# Mutating a helical minibinder against a peroxiredoxin

Target, a peroxiredoxin family protein from Pseudomonadota: MSSKPLYVMLCSGEHEKIQLAAMVASVAAVSDRPVEVFVTMNAVLAFERGKSPAERYQGGHFHEMFKTQNVPDAIELFGQGKMLGEMKMWVCSMVLDLKHWDHDKHLTEDLFDGPMGLAKFLADSEGGELITI

Starting binder, 81 residues: NNAEKKKLLLQAMDSFIAFLESFDDVDDEEIREEAAKIRESIKDVREEVAGMPVEEFGEKASSAIEYIVKLILQVFEFFVQ

The two are predicted to dock like this:
Amino acid sequence: MSSKPLYVMLCSGEHEKIQLAAMVASVAAVSDRPVEVFVTMNAVLAFERGKSPAERYQGGHFHEMFKTQNVPDAIELFGQGKMLGEMKMWVCSMVLDLKHWDHDKHLTEDLFDGPMGLAKFLADSEGGELITI
Amino acid sequence: NNAEKKKLLLQAMDSFIAFLESFDDVDDEEIREEAAKIRESIKDVREEVAGMPVEEFGEKASSAIEYIVKLILQVFEFFVQ
């Protein structure tokens, strides 16, 4: 049986929350499960172009542990999942407007499929499994 | 493609195991025990995945991947909230 699409609403800028979102999205995507990730609120700032793993997160209890582990950063995992599976990445259009940002200039290169509104993302998610991080 | 998918899955499981090991020092016995139980389950699945032939990975890995996704979501809901 085909797996239900997975919809991830990523709100937190904390390191472990973004890392776990990247893990679940990339793992699901490589099993031919459609995955869509909607990045909004504080989480958008972690995807600012030019930031290193040491700079991009807004704290998190496990931040120091992840810095010392030899594991892929969340941004790398999202990219790999998108390359290897059916993953779409969306960024909240309201946050882009507030920051005066364009996703293709100010965010991680080649990661985002474009801006999206919250209402449309929630409507799209009705046919799948929705998680909020 | 299958080689890269297998590599990504193994890396994700290694990251997951490392995250769960961070609970070894928590004072709450119930939290320590639950984290250790999930960690051992992931180690078992990791060994199974590591042994899968690359050319058969897509077909053989599906149930293992569904199980791993379930475990990641349990950890998020139970430990990270």

The site was largely helical and nonpolar. Target L20, M23, V24 and V27 formed its center, flanked by F62, M65, F66 and V71 on one side and V30 and L84 on the other. The binder covered it with helices 1 and 3, the latter also reaching the target strand around I131.

All structures and binding outcomes described here were computed, not measured. Each variant was built from the incumbent, the best design so far, and its mutations were carried forward only if it ranked higher.

## 1. F16L, I65L and L73D

Binder F16 rested on target M23, I65 on V27 and S31, and L73 on V24 and I131. The variant ranked much lower, and no reliable complex emerged. Burying aspartate against nonpolar side chains was the likeliest cause, although it was not tested alone.

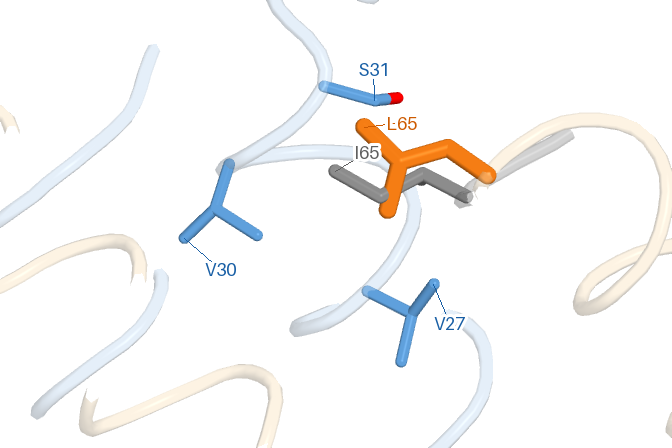
I65L beside target V27, V30 and S31, with the old side chain gray, the new one orange and target residues blue. Only one of the repeated predictions is pictured each time, with dashes for its possible hydrogen bonds; the text follows the consensus of the predictions, so the two can differ.

## 2. E4M and V75T

Binder E4, early in helix 1, touched target L84, while V75 in helix 3 had no consistent partner. A predicted gain made this the incumbent. M4 reached both target M83 and L84, and T75 stayed uninvolved, suggesting that methionine suited this hydrophobic edge better than glutamate.

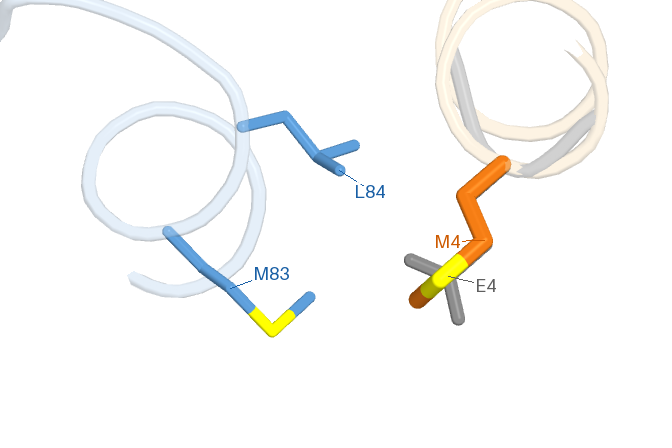
E4M beside target M83 and L84.

## 3. S22M and I72K

Binder S22 lay against target F62 and M65, and I72 against M23 and V24. The predicted loss was large, leaving the binder's placement uncertain. Lysine probably found no compensation for its charge in the nonpolar center.

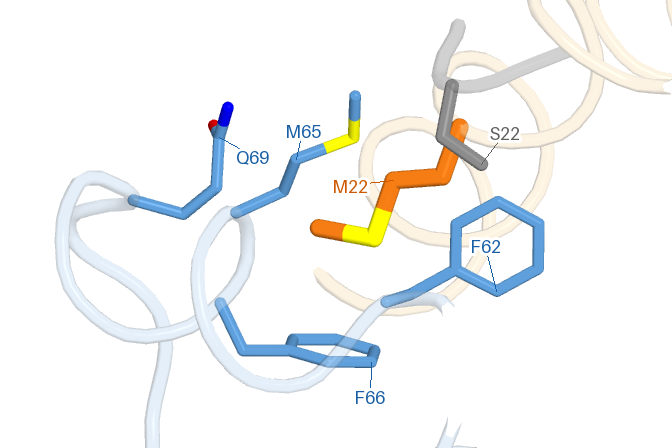
S22M near target F62, M65, F66 and Q69.

## 4. K5L, Q11H and I65A

Binder K5 contacted target V30 and L84, Q11 met P72, and I65 covered V27 and S31. This combination ranked far lower. Without a dependable model of the complex, the damage could not be traced to any one mutation.

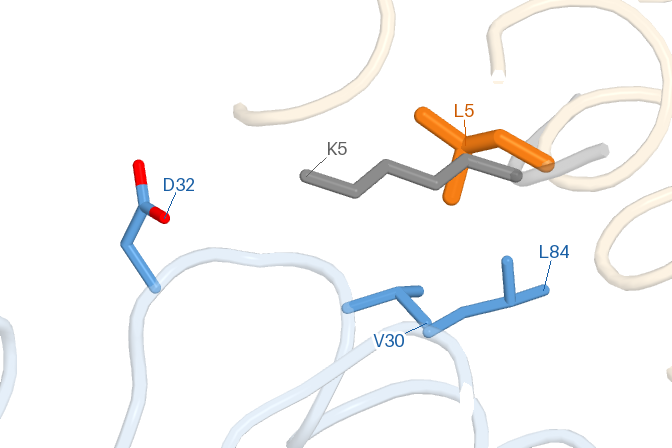
K5L near target V30, D32 and L84.

## 5. E66M and F79L

In binder helix 3, E66 grazed target S3, and F79 leaned on E16 and F62. The variant ranked lower. Neither replacement held a contact, although binder F76 gained target T132 and V80 gained L20. Leucine may have lacked the aromatic ring's reach.

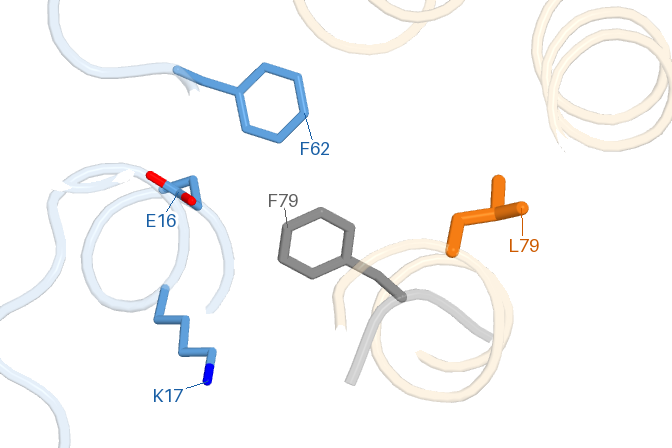
F79L near target E16, K17 and F62.

## 6. Q11P, A18M and I72L

Binder Q11 touched target P72, A18 met Q69, and I72 sat on M23 and V24. A large predicted loss followed. M18 kept target Q69 and L72 added L20, but P11 disengaged. Binder S15 also lost its hydrogen bond to target Q19, and F19 left L20 and F66. Proline, which cannot donate a backbone hydrogen bond, plausibly distorted helix 1.

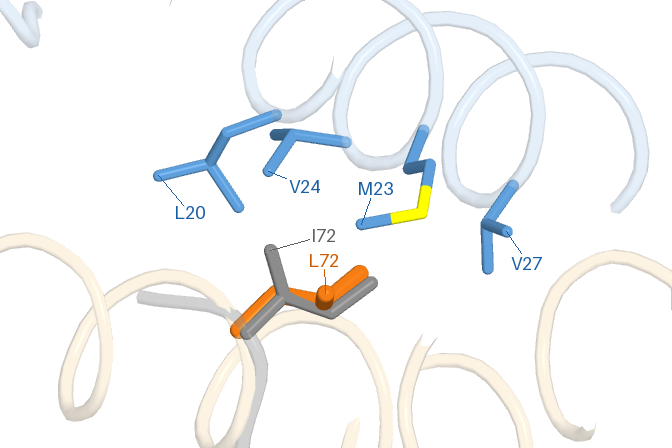
I72L among target L20, M23, V24 and V27.

## 7. A12V, I65A and L73I

Binder A12 only brushed target M23, S26 and V27, whereas I65 rested on V27 and S31, and L73 on V24 and I131. The variant ranked higher and became the incumbent. V12 settled against target M23 and V27, A65 made only light contact, and I73 retained I131. Binder E66 gained a hydrogen bond to target S3, while S15 lost its bond to Q19. Valine probably filled space that alanine had left empty, though its contribution was not isolated.

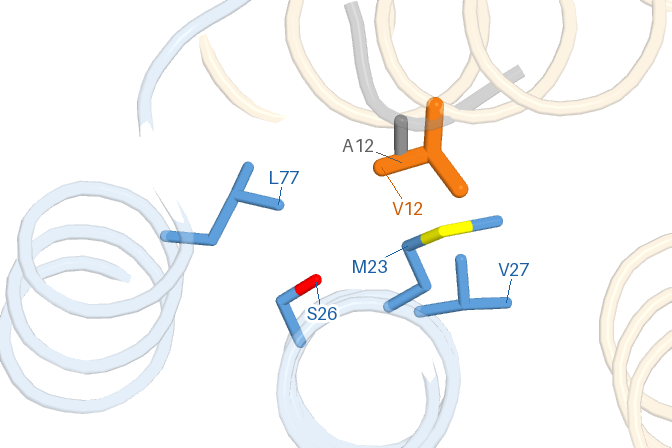
A12V facing target M23, S26, V27 and L77.

## 8. K5H and L9Y

Binder K5 formed a salt bridge with target D32 and lay along V30 and L84; binder L9 touched V27. The pair ranked much lower. H5 hydrogen-bonded to the backbone of target V30 and L84, and Y9 kept V27. The vanished salt bridge or tyrosine's bulk may have outweighed the new bonds.

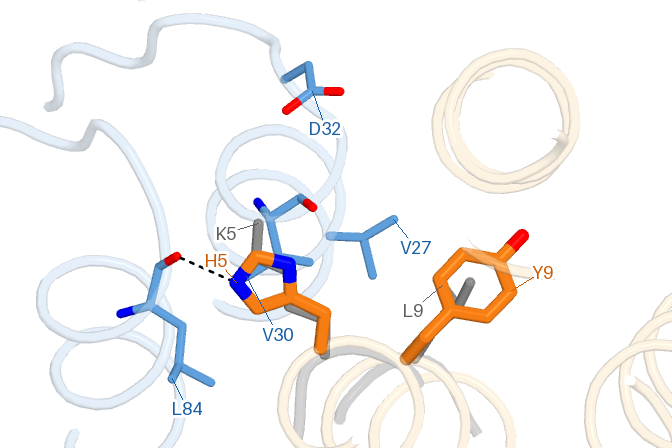
K5H and L9Y near target V27, V30, D32 and L84.

## 9. Q11D, V12W and V69L

Binder Q11 met target P72, V12 contacted M23 and V27, and V69 covered V24, V27 and A28. The result was a large predicted loss. W12 reached target L77, but D11 lost P72, L69 lost A28, and binder L8, S15 and I72 also shed contacts. The larger side chains may have wedged the surfaces apart.

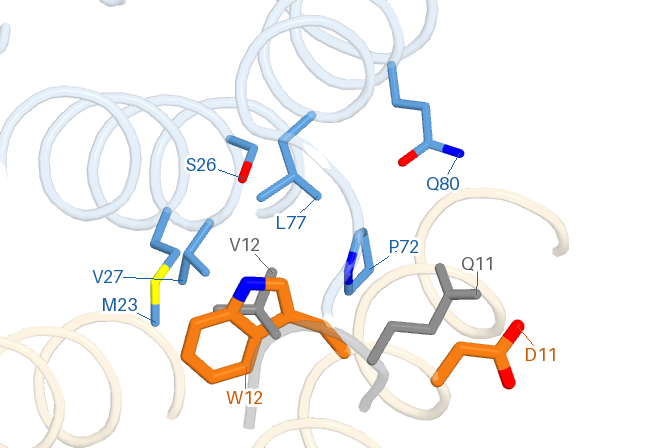
V12W and Q11D near target M23, V27, P72 and L77.

## 10. S15T and I72W

Binder S15 hydrogen-bonded to target Q69 and touched V71, while I72 sat on M23 and V24. The variant ranked lower. T15 traded the hydrogen bond for contact with target M23 and F66, W72 added L20, and binder F19 lost F66. Tryptophan perhaps crowded the center, but the contacts gave no clear explanation.

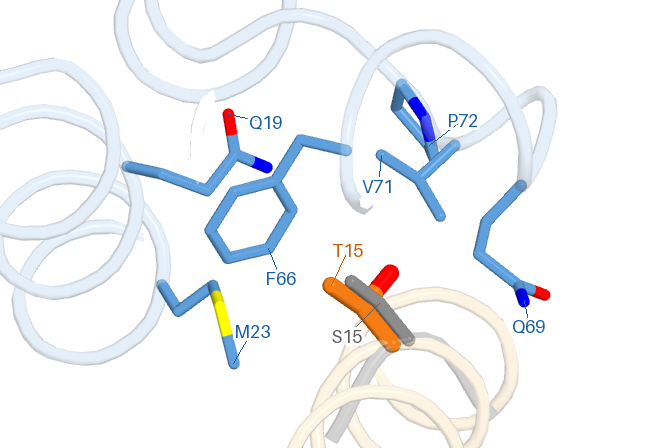
S15T near target M23, F66, Q69 and V71.

## 11. L9Y and Q11L

In binder helix 1, L9 touched target V27 and Q11 touched P72. Replacing them brought a predicted loss. Both contacts survived, but binder L8 left target S26 and E66 lost its hydrogen bond to S3. L9Y had now accompanied two losses, hinting that tyrosine fitted poorly.

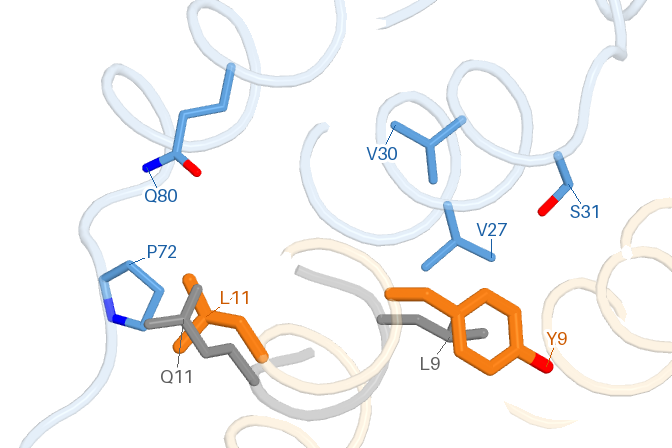
Q11L and L9Y near target V27, V30 and P72.

## 12. A18E and F19M

Binder A18 skimmed target M65 and Q69, and F19 pressed against F62, M65 and F66. Ranking higher, this variant replaced the incumbent. E18 engaged target Q69, while M19 held M65 and F66. Either glutamate's reach or methionine's flexible fit against the aromatic patch could have helped.

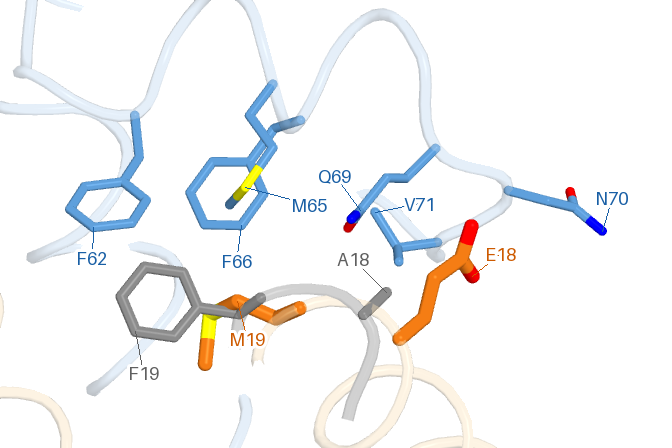
F19M and A18E beside target F62, M65, F66 and Q69.

## 13. V12F and E66R

Binder V12 rested on target M23 and V27, and E66 hydrogen-bonded to S3. The mutations produced a predicted loss. F12 kept the same partners, but R66 gave up the hydrogen bond and approached target R33. Repulsion between the arginines was a plausible cause, as was extra bulk at position 12.

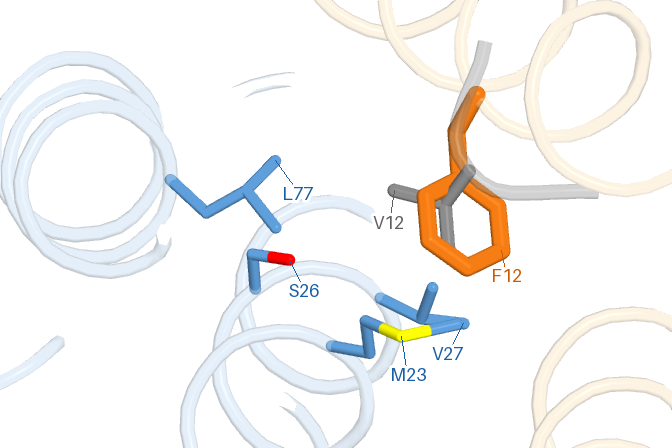
V12F facing target M23, S26, V27 and L77.

## 14. E18K, F23Y and I72K

Binder E18 contacted target Q69, F23 met F62, and I72 lay among L20, M23 and V24. The variant ranked far lower. K18 made only glancing contact, Y23 kept target F62, and K72 sat against L20, V24 and I131. As in variant 3, a buried charge at position 72 was the leading suspect.

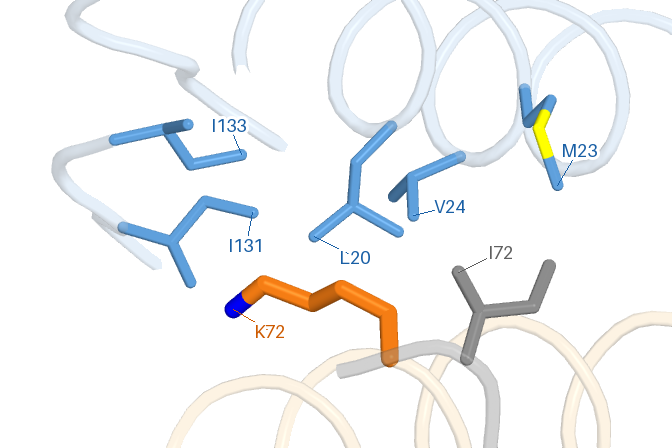
I72K among target L20, M23, V24 and I131.

## 15. S15T and E18M

Midway along binder helix 1, S15 touched target V71 and E18 touched Q69. The pair gave a predicted gain and entered the incumbent. T15 retained target V71, while M18 spread across M65, F66, Q69 and V71, apparently matching that mostly nonpolar surface. Both new residues had appeared in losing variants, so a combination's loss did not condemn all its parts.

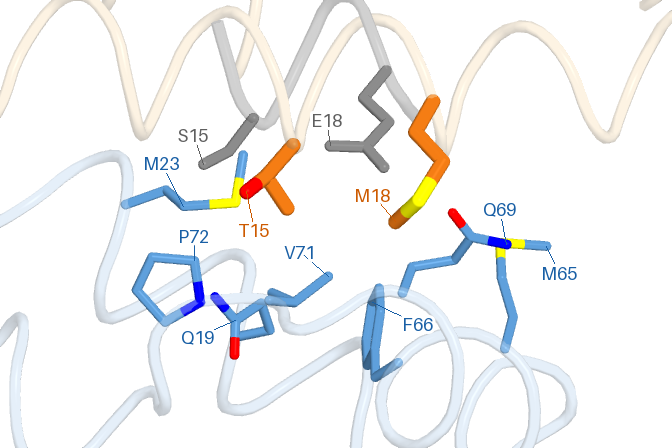
E18M and S15T beside target M65, F66, Q69 and V71.

## 16. S62K and I68L

In binder helix 3, S62 grazed target S31 and I68 rested on V27. The ranking was essentially unchanged. K62 reached target D32 without evident benefit, and L68 kept V27, as expected of a conservative exchange.

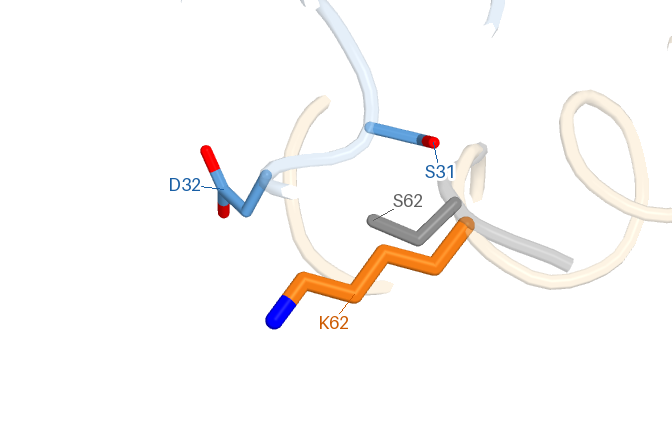
S62K near target S31 and D32.

## 17. F23Y and S62K

Binder F23 leaned on target F62, and S62 brushed S31. This variant ranked about level with the incumbent. Y23 preserved the aromatic contact, suggesting that either ring served, while K62 merely skimmed target M1, S2 and S31.

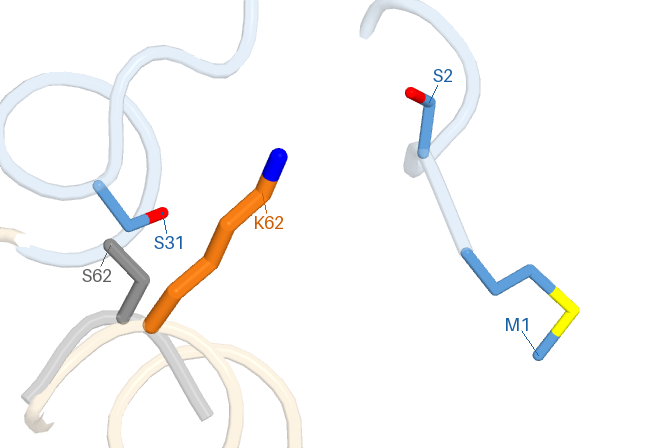
S62K near target M1, S2 and S31.

## 18. M19P, F23D and V80Q

Binder M19 contacted target L20, M23, F62 and F66, F23 met F62, and V80, in the terminal loop, grazed K17. The predicted loss was large. P19 kept only target F62 and F66, D23 and Q80 disengaged, and binder M18 lost M65 and F66. Proline probably disrupted helix 1, while aspartate removed aromatic packing.

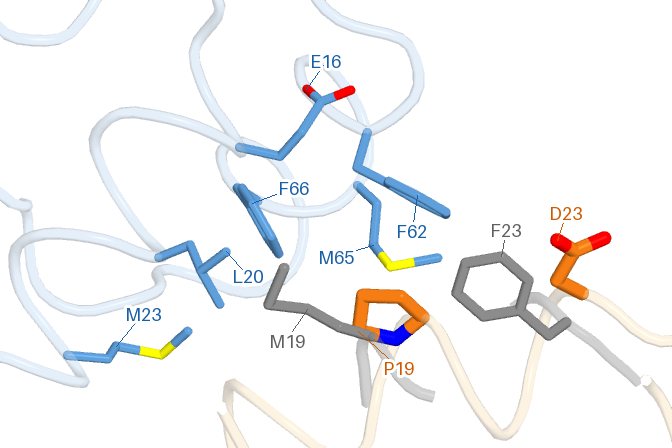
M19P and F23D near target L20, M23, F62 and F66.

## 19. E47A and S62K

Binder E47, in helix 2, had no regular target contact, and S62 lightly touched target S31. The ranking hardly moved. A47 remained uninvolved and K62 only brushed target M1 and S31, so both positions appeared peripheral.

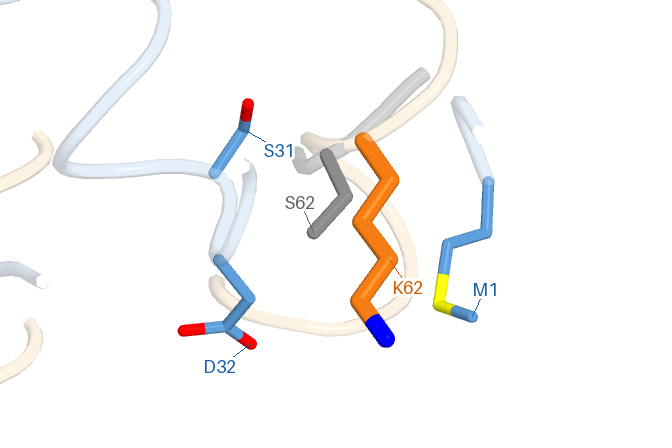
S62K near target M1, S31 and D32.

## What the target wants from a binder

Variant 15 was the best overall, ranking far higher than the start with a confidently predicted interface. It carried E4M, A12V, S15T, A18M (by way of glutamate), F19M, I65A, L73I and V75T.

Final binder: NNAMKKKLLLQVMDTFIMMLESFDDVDDEEIREEAAKIRESIKDVREEVAGMPVEEFGEKASSAAEYIVKLIIQTFEFFVQ

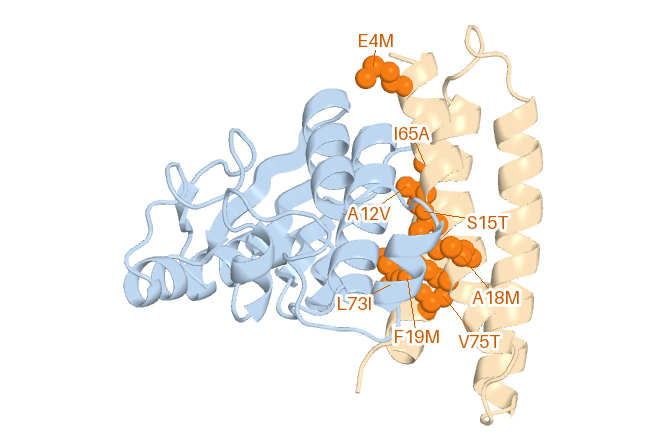
The final complex, with the target pale blue, the binder pale orange and side chains that differ from the start as orange spheres.

The predictions favored moderately sized aliphatic residues over the center, with binder L8, V12, I68, V69, I72 and I73 covering target M23, V24 and V27. On the flanks they favored flexible methionines: binder M4 against target M83 and L84, and M18 and M19 around F66, with the small T15 beside V71. Aromatic rings at binder positions 16, 23, 76 and 79 completed the nonpolar face, and E66 supplied a hydrogen bond to target S3.

Because mutations always came in groups, individual preferences remained inferences. The predictions argued against charge at binder positions 72 and 73, large aromatics at 9, 12 and 72, arginine at 66 near target R33, and proline within helix 1.